Side-chain swaps in a minibinder against a KANL3/Tex30 hydrolase-like protein

The target was a KANL3/Tex30 alpha/beta hydrolase-like domain-containing protein from Reichenbachiellaceae.

Target sequence: MMELFLNDNLGKISAEVNESPRAQAILILAHGAGAGMHHPFMHSMAQRLADMDITTIRFNFPYMEQGRKSPGSPKANIETWKMVAEYIHNMYPGFPVFLSGKSYGGRMASHLLSAEPLEYVKGIVYFGFPLHAPGKDSKDRADHLKTLQIPQLFLQGSNDKLANIHLIKEVLLELPNPTLEEVSDADHSFNVPKKSGKTKSEIMEFLSSTAASWIKDHLD

Starting binder: MYAVIIQLRDDKGRYWFILPAPDGSVLLVESGTYTAIQQLLPELTQEDLQRGFQLFRYTMRAIRERGLRASLKIEIFDPRGKLVFMARFRS

All structures and binding effects here came from computational prediction, and none was measured.

Trial 1 was A87W/R88V, in the binder's sixth strand. Ala87 grazed the target's Glu3 and Leu4, while Arg88 made a backbone hydrogen bond and a salt bridge with Glu3. Predicted affinity fell, and the variant could not be placed reliably. Crowding by tryptophan or the loss of the charge pair could have been responsible.

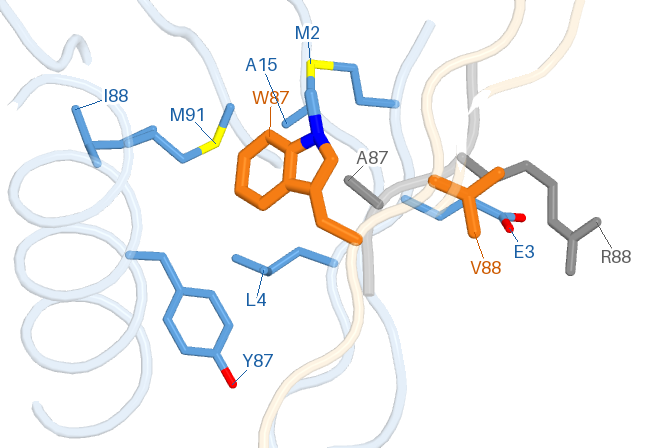
A87W/R88V near target Glu3 and Leu4, with old side chains gray, new ones orange and target residues blue. These views use one predicted model apiece and draw its polar contacts as dashes; only those that persist from model to model count as bonds in the text.

Trial 2 changed that lightly touching alanine alone, with A87H. It ranked worse, again without a dependable pose. This suggested that the position had little room for a ring.

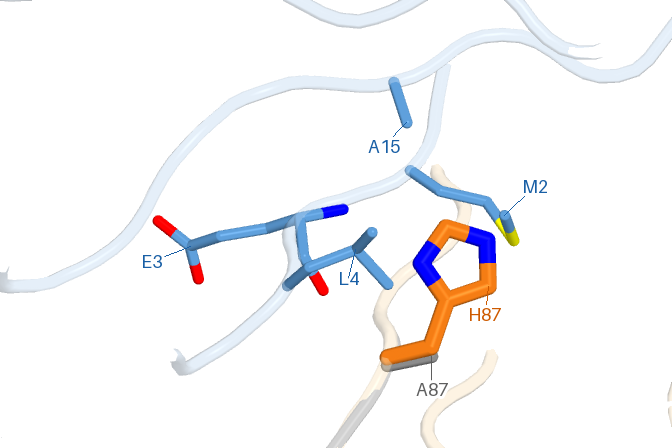
A87H laid onto the earlier design's pose, near target Glu3 and Leu4.

Trial 3, F89K, replaced a phenylalanine on the same strand that brushed the target's Met1 and Met2. The swap was predicted to impair binding, and the binder's placement became uncertain. A charged side chain may have suited these greasy neighbors poorly.

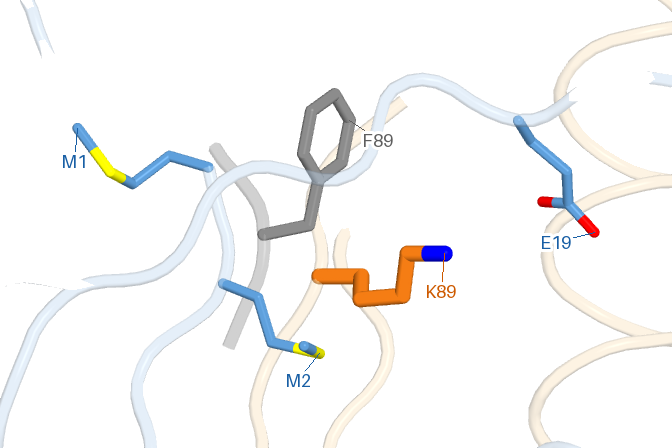
F89K beside target Met1 and Met2.

Trial 4 was F56W/F85H. Phe56, in the binder's first helix, lay against the target's Met2, and Phe85, in the sixth strand, against its Tyr87. The modelled interaction got much stronger, and this became the working design. Trp56 reached both Met2 and Met91 of the target, His85 kept the Tyr87 contact, and binder Arg64 gained a salt bridge to target Glu19. A larger ring spanning the methionines was a plausible reason, though neither swap was tested alone.

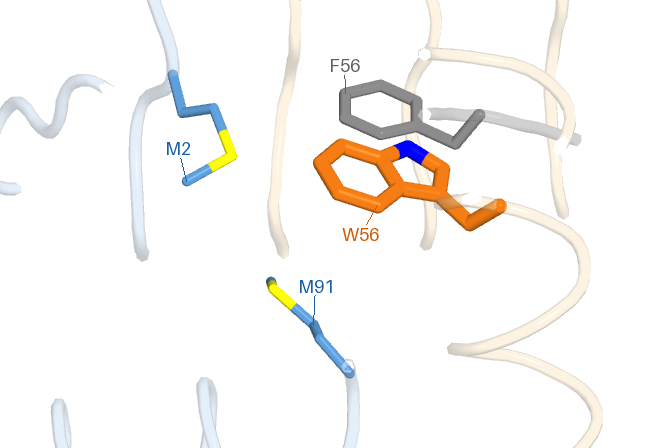
F56W with target Met2 and Met91.

Trial 5 was R64I/A87L. Besides its Glu19 salt bridge, helix residue Arg64 hydrogen-bonded to the backbone of target Val17, while Ala87 skimmed the target's Glu3, Leu4, Tyr87 and Met91. Predicted affinity dropped. Leu87 settled against Leu4, Tyr87 and Met91, but Ile64 held no lasting contact. Either the lost polar bonds outweighed the new packing, or extra bulk at 87 was again a burden.

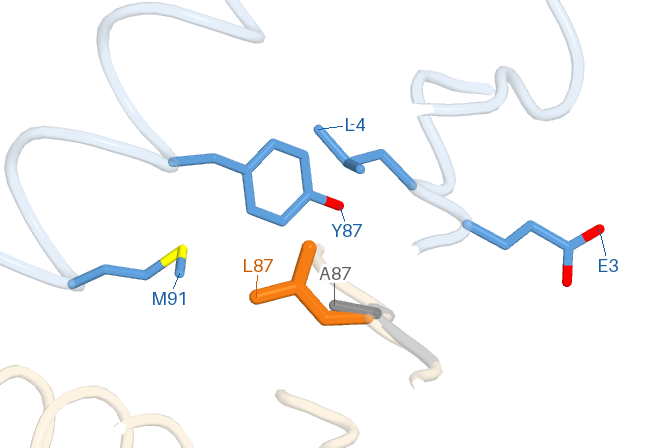
A87L among target Glu3, Leu4, Tyr87 and Met91.

Trial 6, F53K/Q54Y, changed neighbors in the first helix. Phe53 rested on the target's Tyr87, Asn90 and Met91, and Gln54 on its Pro93. The variant ranked far worse and had no trustworthy pose. Putting a charge in place of a ring on that largely nonpolar patch was a likely cause, though the tyrosine may have contributed.

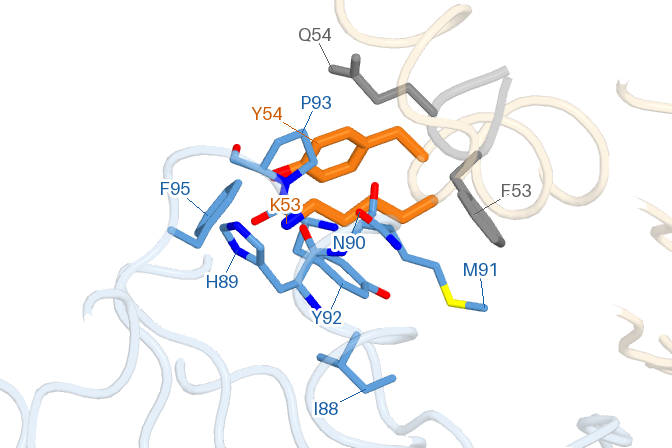
F53K/Q54Y laid onto the earlier design's pose, near target Asn90, Met91 and Pro93.

Trial 7 altered only the ring on that patch, with F53M. Predicted affinity fell sharply, and no reliable pose emerged. Methionine is also hydrophobic, so the site seemed to need phenylalanine's flat, rigid shape as well as its greasiness.

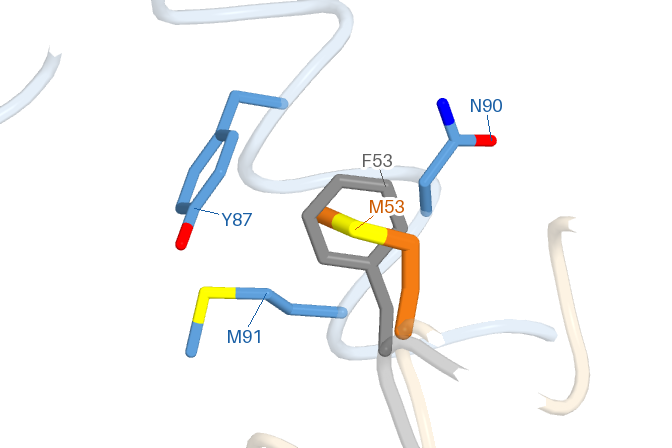
F53M facing target Tyr87, Asn90 and Met91.

Trial 8 was Q39T/V84L, in the binder's fourth and sixth strands, where neither residue had a stable contact with the target. The pair was predicted to improve binding greatly and was carried forward. Thr39 stayed clear of the target, and Leu84 just reached its Phe5. Elsewhere, binder Gln46 and Gln50 gained hydrogen bonds to target Asn90 and His89, respectively, and binder Met86 met target Glu3. The Arg64 salt bridge and binder Phe89's packing against Met2 were lost. The swaps' own contacts explained little, so the binder may have shifted its seating.

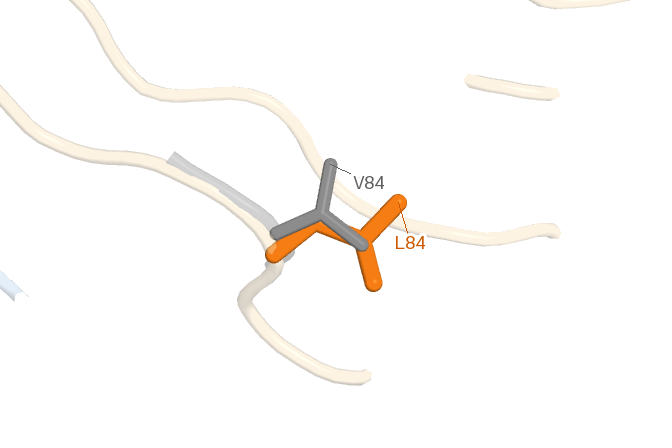
V84L, with no target residue close enough to be drawn.

Trial 9, Q54D, replaced the glutamine lying on target Pro93. The modelled interaction got much weaker. Asp54 hardly reached the proline, and binder Gln50 lost its hold on target His89, Asn90 and Pro93. The Arg64 salt bridge and Phe89 packing returned without compensating. A short, charged side chain probably covered the proline poorly and unsettled the neighboring helix turn.

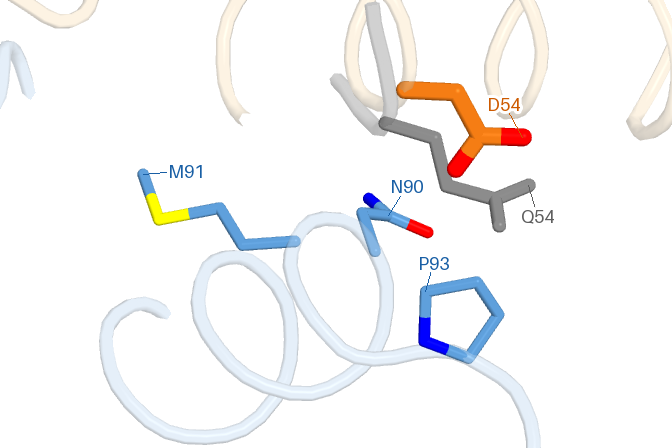
Q54D near target Asn90, Met91 and Pro93.

Trial 10 was R57F/F89E. Helix residue Arg57 formed a salt bridge with target Glu19, hydrogen-bonded to the Met91 backbone and leaned on Met91 and Tyr92, while Phe89 only brushed Met1 and Met2. The variant ranked worse. Phe57 retained just Tyr92, and Glu89 remained marginal. Binder Arg61 lost its own salt bridge to Glu19 as Arg64 regained one, and Gln50 left Pro93. A ring cannot supply arginine's polar bonds, but the new charge at 89 could also have hurt.

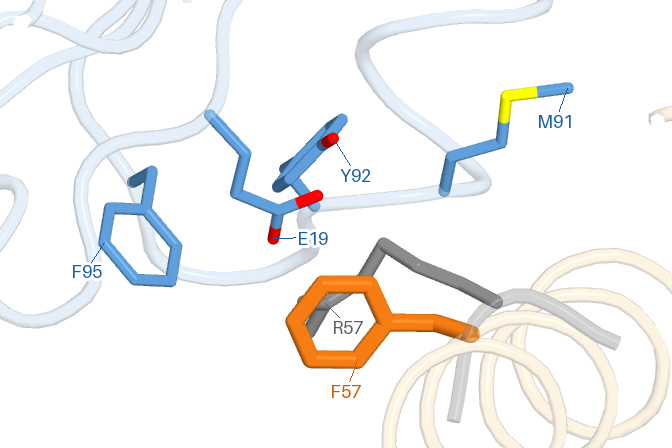
R57F with target Glu19, Met91 and Tyr92.

Trial 11, R57I/M86I, changed the same arginine along with strand residue Met86. The methionine lay against target Glu3, Phe5 and Lys12 and made backbone hydrogen bonds to Phe5 and Tyr87. Predicted affinity went down. Ile57 kept the packing on Met91 and Tyr92 without the polar bonds, and Ile86 kept its backbone bonds but packed only against Phe5. Binder Gln50's hydrogen bond and His85's contact also disappeared, while Arg61 came to rest on Glu19. Both branched replacements seemed to lack the reach of the originals.

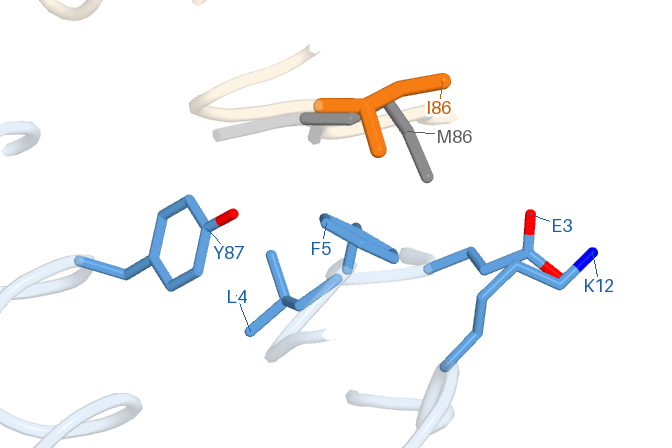
M86I near target Glu3, Phe5, Lys12 and Tyr87.

Trial 12 was T33G, at a binder loop residue with no persistent target contact. It was predicted to improve binding and joined the working design. Gly33 stayed away from the target too, and the only contact change was binder Met86 leaving Glu3. The contacts did not explain the gain, although glycine may have eased the loop's geometry.

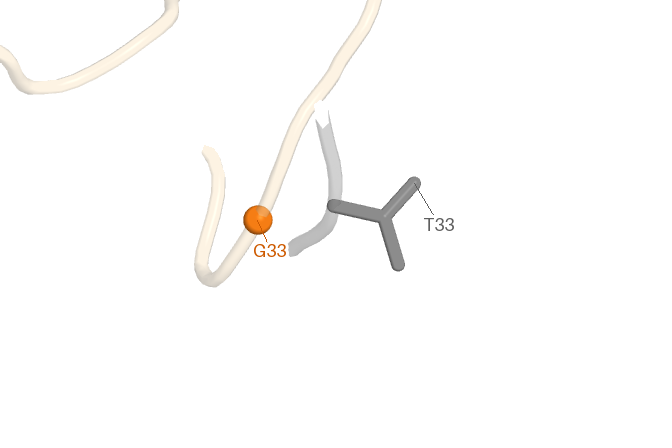
T33G with the old binder laid onto the new pose and no target residue close enough to be drawn.

Trial 13 was Q54F/L84R. Gln54 sat on target Pro93, and Leu84 grazed target Phe5. The pair ranked far worse. Both new residues kept those contacts, but binder Gln50 lost its bond to His89, and Arg57 lost its bond and packing with Met91. A bulky ring at 54 may have displaced the helix, though the arginine's share was unknown.

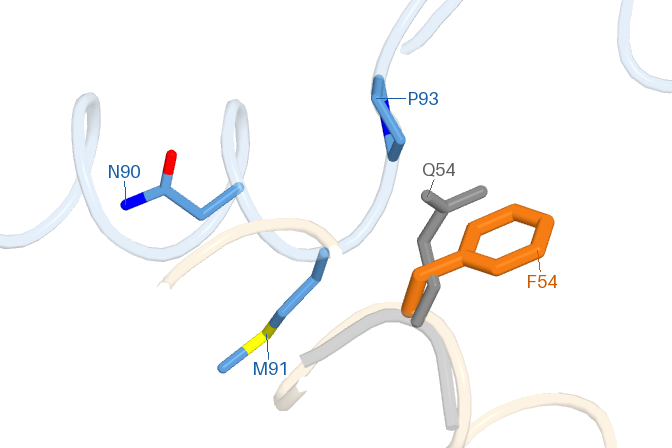
Q54F near target Asn90, Met91 and Pro93.

Trial 14 was Q46S/F89Y. Helix residue Gln46 hydrogen-bonded to target Asn90, and Phe89 lightly touched Met1 and Met2. Predicted affinity was essentially unchanged, so the working design stayed as it was. Ser46 lost the bond, and Tyr89 behaved like the phenylalanine. Unless the effects cancelled, the bond was dispensable and a similar ring was acceptable at 89.

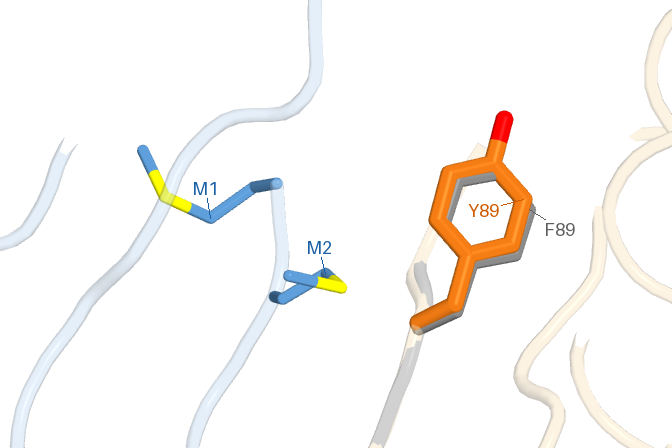
F89Y beside target Met1 and Met2.

Trial 15, F53W/M60Y, enlarged two helix residues: Phe53, on the target's Tyr87, Asn90 and Met91, and Met60, just within reach of its Glu19. The swaps were predicted to impair binding severely. Trp53 kept the same partners, Tyr60 and Phe89 packed against target Met2, and binder Ala87 met target Tyr87. However, Gln46 and Gln50 lost their hold on the target's Asn90 and His89. One or both larger rings may have pushed that end of the helix away.

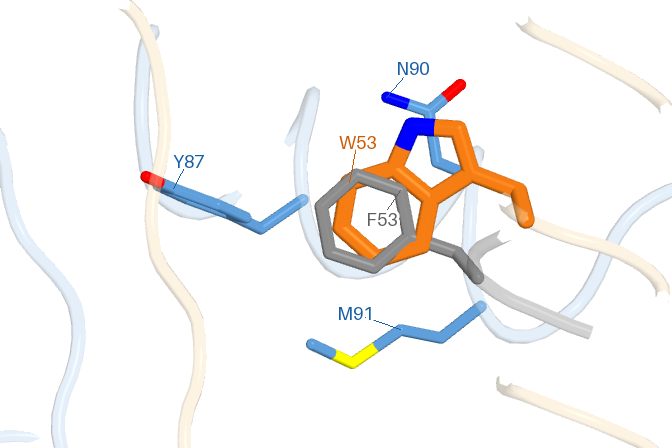
F53W against target Tyr87, Asn90 and Met91.

Trial 16, L49A/F53T, shrank both the same phenylalanine and helix residue Leu49, which skimmed target Asn90. The modelled interaction weakened greatly, leaving no dependable pose. Threonine was probably too small to cover the patch, and trimming the leucine may have added to the loss.

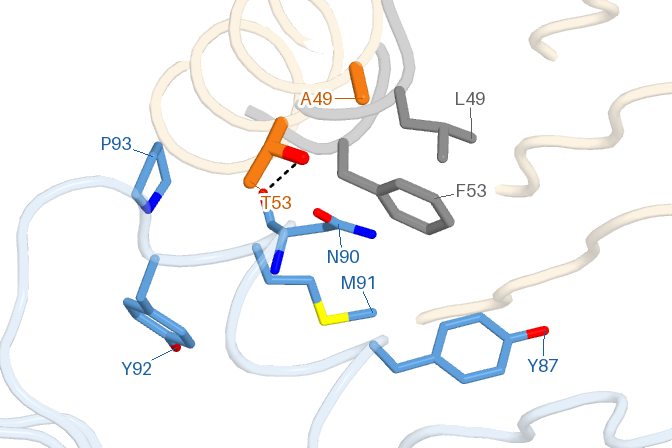
L49A/F53T near target Tyr87, Asn90 and Met91.

Trial 17 was F53R/Q54R, replacing the ring on that patch and the glutamine on target Pro93. Predicted affinity fell steeply, and the binder could not be placed with confidence. Long, charged side chains were likely a poor match for this mostly nonpolar surface.

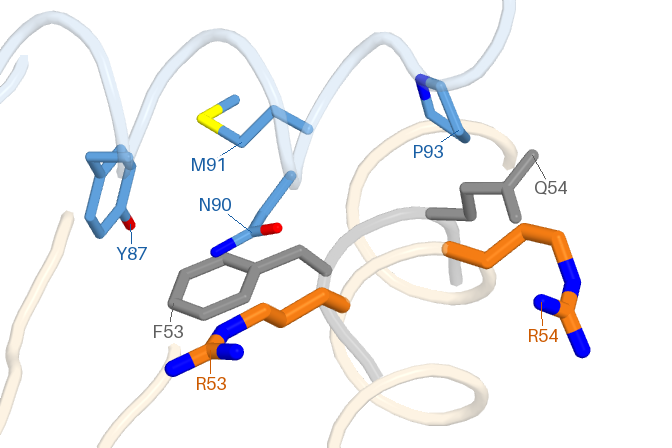
F53R/Q54R near target Tyr87, Asn90, Met91 and Pro93.

The best design overall came from trial 12 and carried T33G/Q39T/F56W/V84L/F85H. It ranked far better than the start, with a confidently predicted interface.

Final binder: MYAVIIQLRDDKGRYWFILPAPDGSVLLVESGGYTAIQTLLPELTQEDLQRGFQLWRYTMRAIRERGLRASLKIEIFDPRGKLLHMARFRS

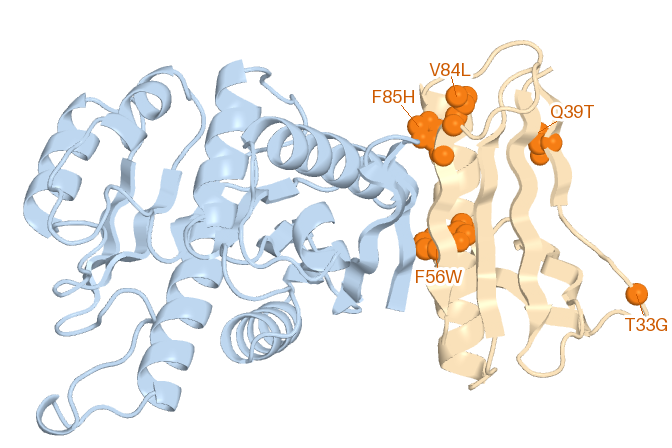
The final complex, with the target pale blue, the binder pale orange and side chains that differ from the start as orange spheres.

For this target, the predictions favored a binder strand paired with the backbone of its Met1, Glu3 and Phe5, through binder Arg90, Arg88 and Met86, respectively. Along that strand, the best design had a long hydrophobic side chain at 86, a small one at 87, a positive one at 88 for target Glu3, and an aromatic one at 89. His85, on target Tyr87, and Leu84 each arrived in a favorable pair of swaps.

The predictions also favored a helix covering the target's Tyr87 to Pro93. It called for phenylalanine at binder position 53, glutamines at 50 and 54, and a large aromatic at 56 spanning target Met2 and Met91. Arginine suited 57, where it bonded to the Met91 backbone, and Arg61 supplied a positive partner for target Glu19. The changes to avoid were replacing Phe53 or Gln54, enlarging Ala87, putting a charge at 89, and trading interface arginines for hydrophobic residues, although several of these were tested only in pairs.